Target: pyridoxamine 5'-phosphate oxidase family protein from *Actinomadura nitritigenes*, possibly one domain of it.

Target sequence: MTTGLQILDTDACLTLLRSVAVGRIAWATDDGTASILPVNFILDGTTLVFTTAPGSKTDAIQARRPLTLEADDLEPALRTAWSVIATGPAEIVTDPAEIQRLKTLPLAPWVSSPKPFFVRLTPEKITGRRIPLHPGGVTTEHIDPGGEPT

Starting binder, a 68-residue minibinder and the first template: SKEEEKESYKEQIEILIEKIIELIATILENNPNDSPGEIAAKAIGNPLAPKILYYIELLKEAIELYLQ

Modelled complex:
């Protein structure tokens, strides 16, 4: 039975996170607003790894502020979508062996950086929701010389 | 109506098959020197392979809904 919005369990959320390469990292700033920036990420086991340049993201990690990663995907042709939010502590990766291993992963940043930091977010809370397949979800432009709407 | 619902799911199946084929073709074009075995061995690391798996899960769902 589908009722519109599905609430996803943790395993479904992790599976969906593997299917995309770009998400958004969010954190609270000192002025009471949230900062949100896109990142390339990968799921390494059950943790989320992304790269970042020095800046306010790294300041929030060093201040031990929790980070939230959001990822989503839309399929406009089918009007189906999902969104996953993972929140937890994050650490800058400093172990040289781990840095070398992470360099072999397919993290393809949108903008090259000469010396990116690797950040590992360990989710303590993962939530997700999905708009499942449904009748009338198709958004095809149909051109039929004798077409009859029904 | 139930007939209109079945036709919608049939169309969704066709769209998903097309998307899967397009992604496979893109992976092959982006890896012209890799054999299919080398591409398969790198599937976890290939940025498009997880998307193909997602589409396969959607395809299974559409087929189940069509057969109901």
């Amino acid at each position: 039975m589908t009722t519109g919005l599905q609430i996803l369990d943790t395993d479904a959320c992790l599976t969906l996170l593997r299917s995309v390469a770009v998400g958004r990292i969010a954190w609270a700033t000192d002025d009471g607003t949230a900062s949100i920036l896109p990142v390339n990420f990968i799921l390494d086991g059950t943790t989320l790894v992304f790269t970042t340049a020095p800046g306010s993201k790294t300041d929030a990690i060093q201040a031990r502020r929790p980070l939230t990663l959001e990822a989503d995907d839309l399929e406009p042709a089918l009007r189906t979508a999902w969104s996953v939010i993972a929140t937890g502590p994050a650490e800058i990766v400093t172990d040289p062996a781990e840095i070398q291993r992470l360099k072999t992963l397919p993290l393809a940043p949108w903008v090259s950086s000469p010396k990116p930091f690797f950040v590992r977010l360990t989710p303590e809370k993962i939530t997700g929701r999905r708009i499942p397949l449904h009748p009338g979800g198709v958004t095809t432009e149909h051109i039929d010389p004798g077409g009859e709407p029904t | 109506s139930k007939e209109e619902e079945k036709e919608s799911y049939k169309e969704q199946i066709e769209i998903l098959i097309e998307k899967i084929i397009e992604l496979i073709a893109t992976i092959l074009e982006n890896n012209p020197n890799d054999s299919p075995g080398e591409i398969a061995a790198k599937a976890i690391g290939n940025p498009l392979a997880p998307k193909i798996l997602y589409y396969i899960e959607l395809l299974k769902e559409a087929i189940e809904l069509y057969l109901q």

All structures and outcomes below were computed, not measured: each statement about binding is a prediction that rests on a score of the modeled interface.

## Trial 1: L58F

The mutation was L58F, in helix 3 of the binder. In the template, L58 made a nonpolar contact with target L133. The binding of the L58F variant was predicted to be much weaker than that of the template, which stayed unchanged. The model did not settle on a reliable position for F58, so no replacement contact can be named. The larger, flat aromatic ring probably fitted this site less well than the compact leucine.

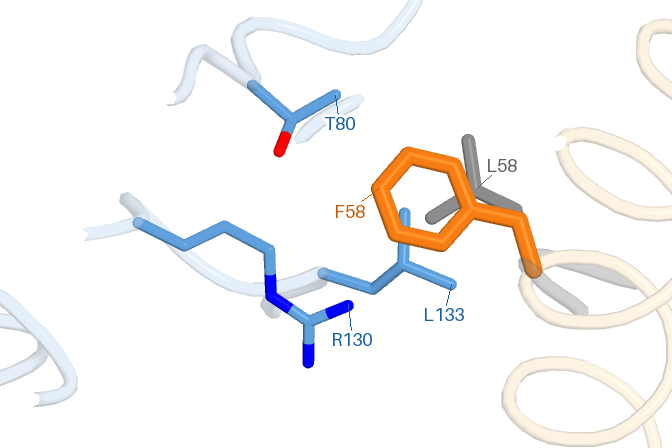
Close-up of L58F with target residues T80, R130 and L133; the old side chain is gray, the new one orange and the target blue. Each close-up shows one of several predicted models, with close polar atoms joined by dashes; only those that persist from model to model count as bonds in the text.

## Trial 2: Y9Q

Y9Q changed a helix 1 residue of the binder whose aromatic ring lay against target H134 and P135. As a result of Y9Q, predicted affinity toward the target was neither gained nor lost, and the template was kept. The Q9 side chain formed an H-bond to the backbone of P135. Nearby, E5 moved its contact from P135 to G136, S8 gained contacts with G137 and V138, and Q12 lost its H-bond to the backbone of H134. The new polar contacts probably offset the loss of the ring.

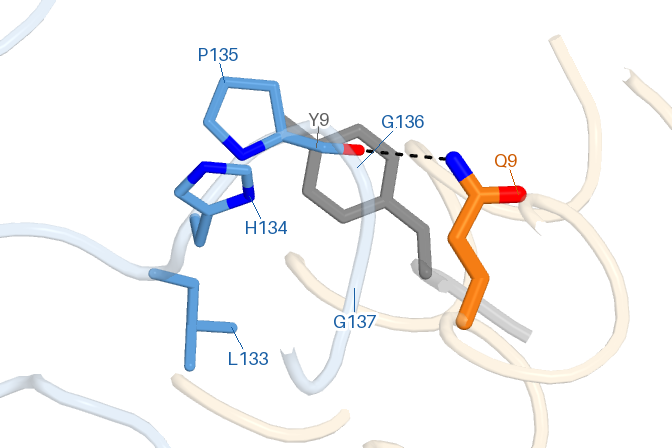
Close-up of Y9Q with target residues L133, H134, P135, G136 and G137.

## Trial 3: E61Q

The mutation was E61Q, in helix 3. The binder's E61 formed a salt bridge with target R130, and its side chain also made an H-bond to the backbone of L133 and packed against that residue. On this prediction, E61Q would make binding weaker, so the template did not change. Q61 kept only a marginal contact with L133. Glutamine is close to glutamate in size but carries no charge, so the lost salt bridge is the likely reason.

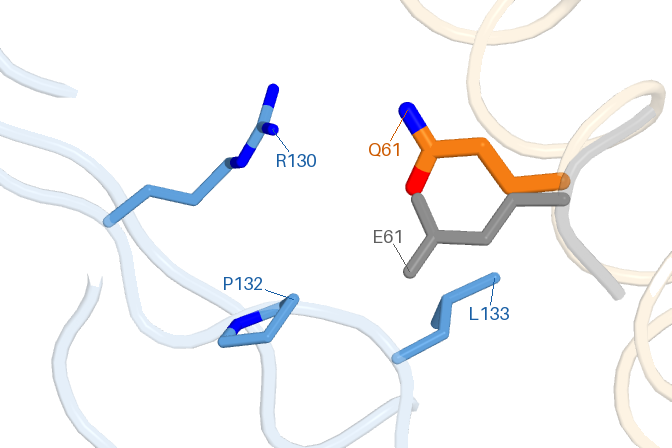
Close-up of E61Q with target residues R130, P132 and L133.

## Trial 4: E61D

E61D was tried at the same position, again replacing the residue that paired with R130 and contacted L133. The E61D variant was predicted to bind the target less strongly than the template, which was retained. Only a slight contact with L133 remained, and the salt bridge was gone. Aspartate keeps the negative charge but is one carbon shorter, so it probably could not reach as well. Charge alone did not appear to be enough here; length seemed to matter too.

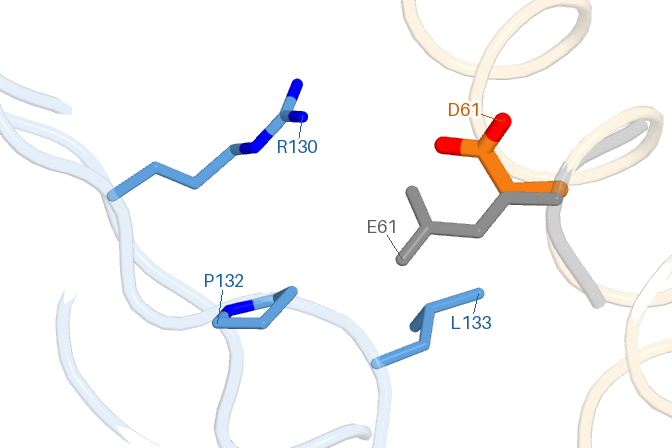
Close-up of E61D with target residues R130, P132 and L133.

## Trial 5: E11K

E11K reversed the charge of a helix 1 residue of the binder that had rested against target V138. As a result of E11K, predicted affinity toward the target was gained, and the mutation was carried into the template. K11 kept the contact with V138 and added one with T140, while I15 lost its own contact with V138. This exchange of contacts does not clearly explain the gain. One possibility is that a positive charge suits this edge better, since the acidic target residue E141 lies nearby.

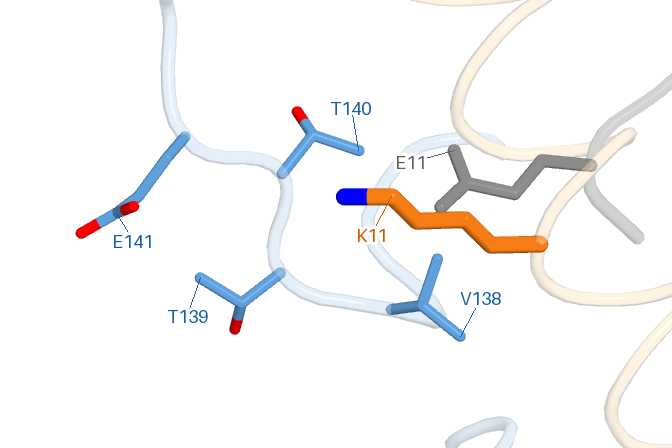
Close-up of E11K with target residues V138, T139, T140 and E141.

## Trial 6: L16Y

The mutation was L16Y, in helix 1 of the binder, where L16 made a nonpolar contact with target L78. On this prediction, L16Y would make binding much weaker, and the template carrying E11K was kept. Y16 had no dependable modeled position, so its contacts cannot be described. Tyrosine is bulkier than leucine and brings a polar hydroxyl, and either feature could be unwelcome beside a nonpolar leucine.

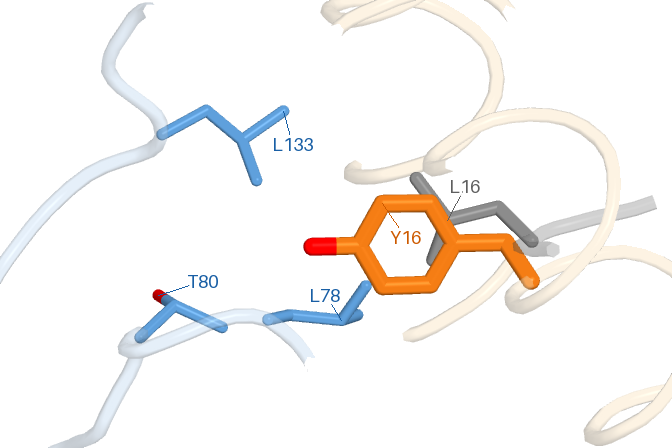
Close-up of L16Y with target residues L78, T80 and L133.

## Trial 7: G45N

G45N changed a residue in the binder's loop before helix 3. G45 had no steady contact with the target. The G45N variant was predicted to bind more strongly than the template, and N45 was carried forward alongside K11. The new side chain had no steady target contact either, so the contacts do not explain the gain. Glycine is unusually flexible, and asparagine may have helped to steady the loop, though the model does not show this directly.

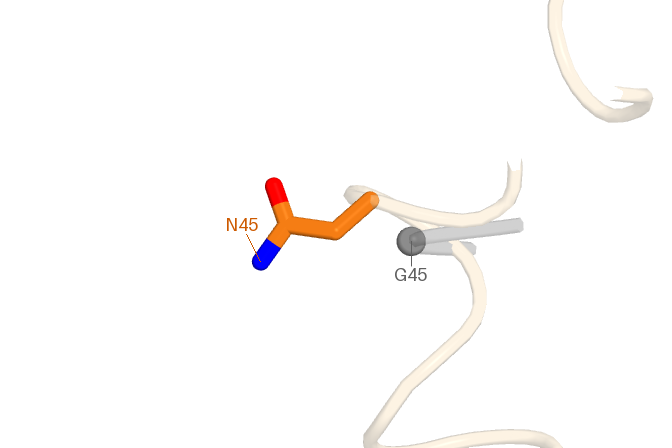
Close-up of G45N, with no target residue close enough to be drawn.

## Trial 8: P50H

The mutation was P50H, in helix 3, where the binder's P50 packed against target R18 and S19. As a result of P50H, predicted affinity toward the target was gained by a large margin, and H50 joined K11 and N45 in the template. H50 touched the same two residues. Around it, K19 packed against E75, N45 against P106 and P47 against S19, while K51 lost its salt bridge with E75 but kept the one with D73. Histidine's polar ring may suit the polar surface at R18 and S19 better than proline did.

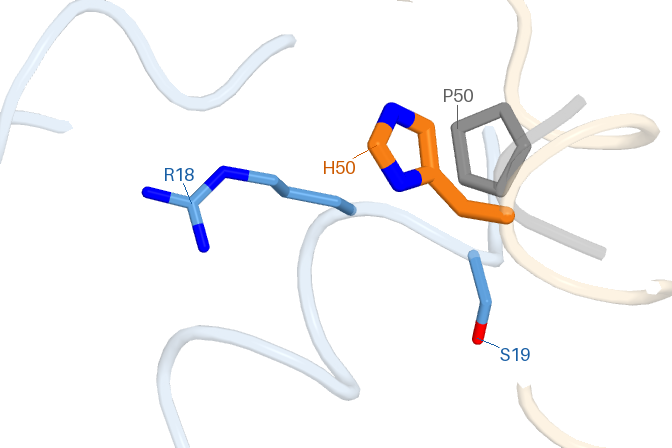
Close-up of P50H with target residues R18 and S19.

## Trial 9: L58R

L58R returned to the helix 3 position where the binder's L58 packed against target L133. On this prediction, L58R would make binding weaker, so the template was left as it was. R58 did not replace the nonpolar contact, and its positive charge sat close to that of target R130. Repulsion between these like charges, together with the loss of a nonpolar side chain facing L133, is the probable cause.

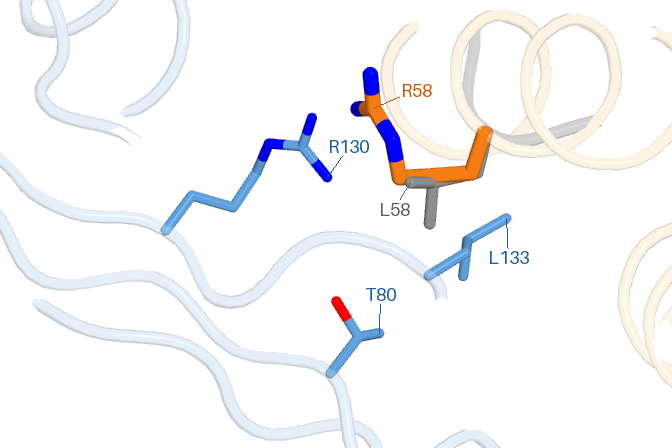
Close-up of L58R with target residues T80, R130 and L133.

## Trial 10: E5D

E5D shortened an acidic residue in helix 1 of the binder that packed against target P135. The E5D variant's binding was predicted to be on par with that of the template, and E5 was kept. D5 still packed against P135. The two side chains have the same charge and differ by one carbon, and that difference seemed to matter little at a position with no salt bridge to maintain.

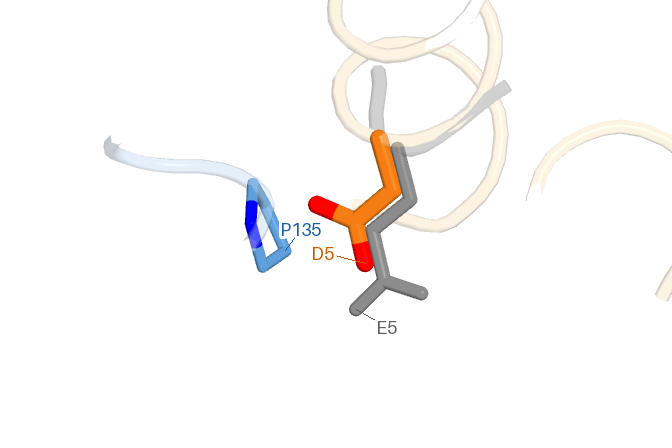
Close-up of E5D with target residue P135.

## Trial 11: A62I

The mutation was A62I, in helix 3, where the binder's A62 made only a marginal contact with target L133. As a result of A62I, predicted affinity toward the target was lost, and the template stayed in place. I62 did pack against L133, and I15 gained a contact with A77. However, Y9 lost its contact with H134, Y54 lost R130, and E61 lost its H-bond to the backbone of L133. The added bulk probably disturbed neighbors that were worth more than the new contact.

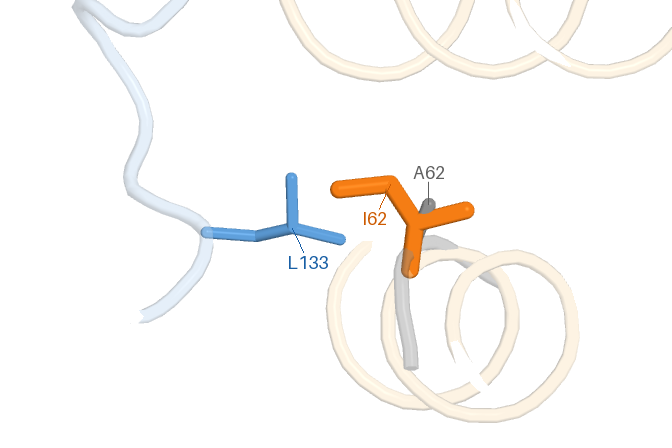
Close-up of A62I with target residue L133.

## Trial 12: Q12L

Q12L replaced a polar residue in helix 1 of the binder. Q12 packed against target L78 and V138, and its side chain made an H-bond to the backbone of H134. On this prediction, Q12L would make binding weaker, and the template kept Q12. L12 touched only L78. K51 regained a salt bridge with E75, while K19 stopped packing against that residue. Leucine cannot form a side-chain H-bond, so the loss at H134 is a likely contributor.

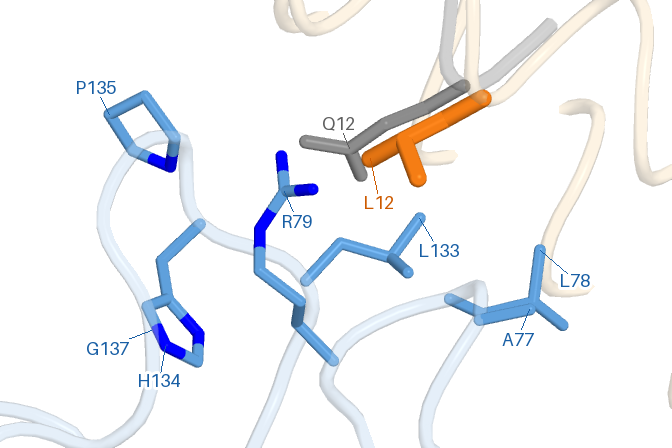
Close-up of Q12L with target residues A77, L78, R79, L133, H134, P135 and G137.

## Trial 13: P47I

The mutation was P47I, in helix 3, where the binder's P47 packed against target S19, V20 and A21. The P47I variant was predicted to bind far more weakly than the template, which was not altered. I47 touched the same three residues, and K51 regained a salt bridge with E75. Elsewhere, K19 lost its packing against E75, Y54 its contact with R130 and L58 its contact with L133. The local contacts do not explain so large a loss; the different shape of isoleucine may have shifted the surrounding interface.

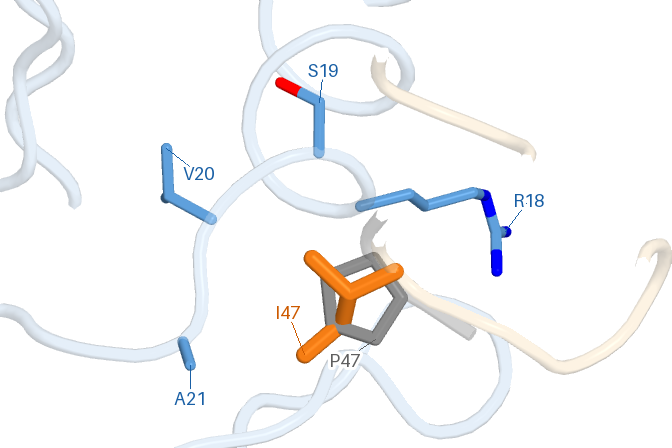
Close-up of P47I with target residues R18, S19, V20 and A21.

## Trial 14: K19R

K19R exchanged one positively charged helix 1 residue of the binder for another. K19 packed against target E75 and formed a salt bridge with it. As a result of K19R, predicted affinity toward the target was neither gained nor lost, and the template was retained. R19 kept both interactions, and I15 gained a contact with A77. Since both side chains are long and positively charged, either could plausibly satisfy E75.

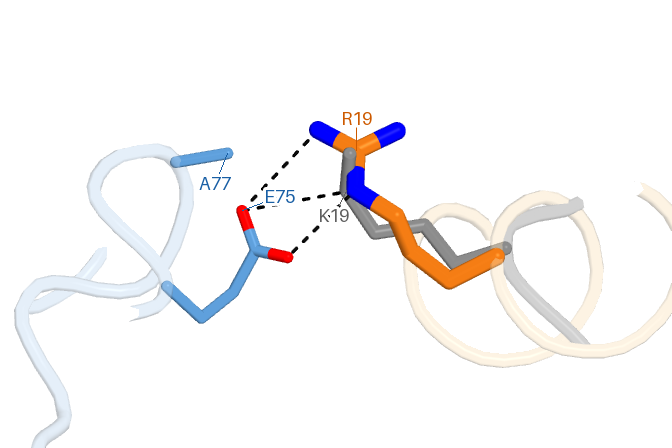
Close-up of K19R with target residues E75 and A77.

## Trial 15: Y54H

The mutation was Y54H, in helix 3, where the binder's Y54 packed against target L16, W82 and R130. On this prediction, Y54H would make binding no different, so Y54 stayed in the template. H54 kept only the contact with L16. The smaller ring reached fewer target residues, yet the outcome barely moved, which suggests that the contacts with W82 and R130 contributed little.

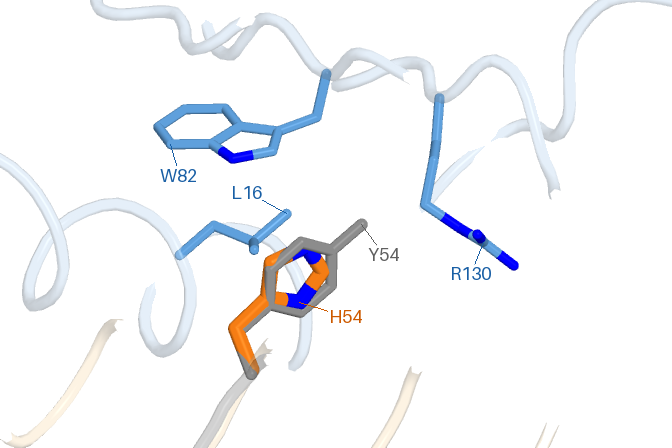
Close-up of Y54H with target residues L16, W82 and R130.

## Trial 16: K51F

K51F removed a positive charge from helix 3 of the binder, where K51 formed a salt bridge with target D73. The K51F variant was predicted to bind less strongly than the template, and K51 was kept. F51 packed against S19 and D73, while K19 lost its packing against E75, P47 its contact with S19 and Y54 its contact with R130. An uncharged aromatic ring cannot pair with an acidic residue, which probably accounts for at least part of the loss.

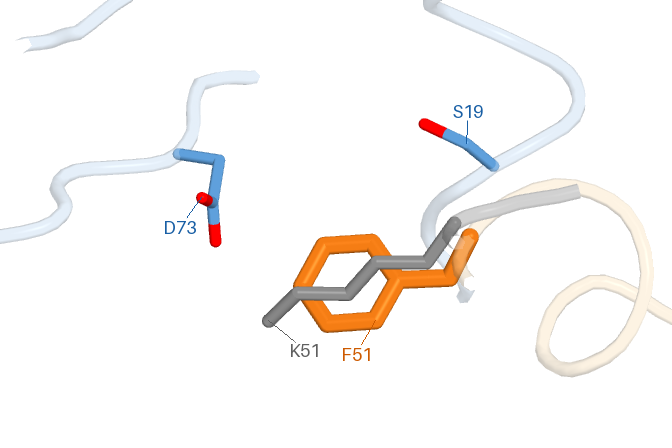
Close-up of K51F with target residues S19 and D73.

## Trial 17: Y54I

Y54I put an aliphatic side chain where the binder's Y54 packed against target L16, W82 and R130. As a result of Y54I, predicted affinity toward the target was neither gained nor lost, and the template remained the same. I54 retained only the contact with L16, and E61 lost its H-bond to the backbone of L133. As with histidine here, keeping contact with the nonpolar L16 may have been sufficient.

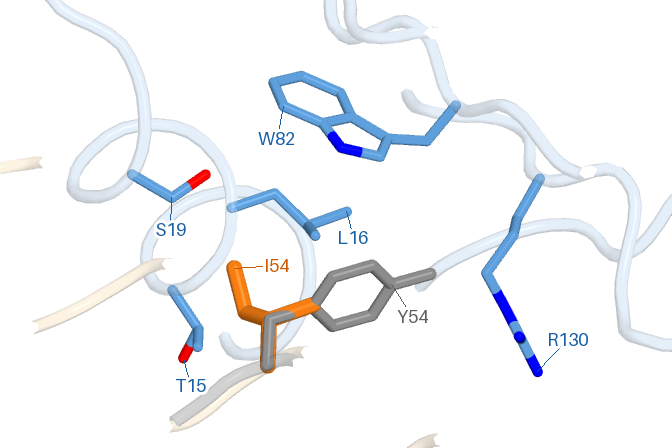
Close-up of Y54I with target residues T15, L16, S19, W82 and R130.

## Trial 18: P47L

The mutation was P47L, at the helix 3 position where the binder's P47 packed against target S19, V20 and A21. On this prediction, P47L would make binding much weaker, and the template kept its proline. L47 held all three contacts and added W110. A43 gained a contact with P106 and K51 a salt bridge with E75, but N45 lost P106, K19 its packing against E75 and Y54 its contact with R130. More contact at this position did not help; proline's compact, rigid shape may be what suits it.

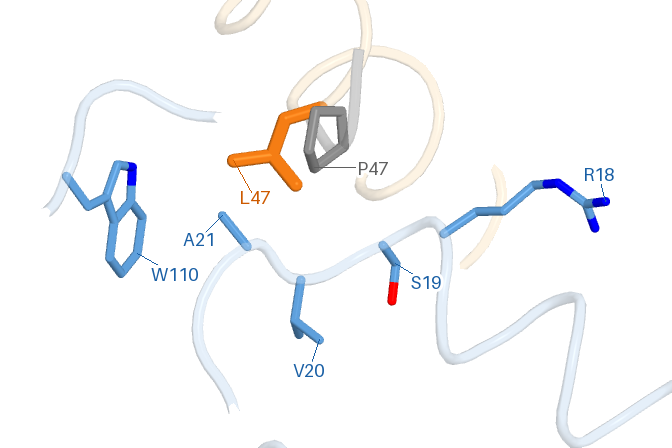
Close-up of P47L with target residues R18, S19, V20, A21 and W110.

## Final design

The best design overall was the template set in trial 8, which carries E11K + G45N + P50H. Its binding was predicted to be far stronger than that of the starting binder.

Final binder sequence: SKEEEKESYKKQIEILIEKIIELIATILENNPNDSPGEIAAKAINNPLAHKILYYIELLKEAIELYLQ

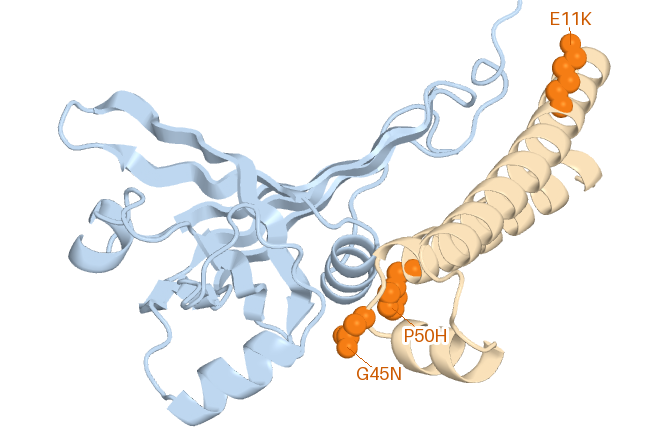
The whole final complex, with the target pale blue, the binder pale orange and the side chains that differ from the start shown as orange spheres.

## What this target wants from a binder

The predictions favor a binder that matches the target's charges and keeps compact nonpolar side chains between them. Target R130 calls for a glutamate at position 61: both the uncharged glutamine and the shorter aspartate were predicted to be worse. The acidic residues D73 and E75 call for positive charge. Lysine at 51 was preferred to phenylalanine, while lysine and arginine appeared interchangeable at 19.

Leucine is favored at 58, facing L133, and at 16, facing L78. Larger aromatic residues at these positions were predicted to be very costly, and a positive charge at 58 also did harm near R130. Q12 is best kept for its combination of packing and an H-bond to the backbone of H134. Proline is strongly favored at 47, where isoleucine and leucine both failed to help despite keeping its contacts. Alanine at 62 is preferred to the bulkier isoleucine.

Some positions look tolerant: 5 accepted a shorter acid, 9 accepted glutamine and 54 accepted histidine or isoleucine, each with little predicted change.

The three gains came from lysine at 11, asparagine at 45 and histidine at 50, the last being the largest. Each was tested singly on the template of its time, but the reasons remain tentative, especially at 45, where no steady contact appeared when the mutation was made. The main things to avoid are lost charge pairs, like charges near R130, and added bulk where the interface is already well packed; a new contact did not by itself predict a better design.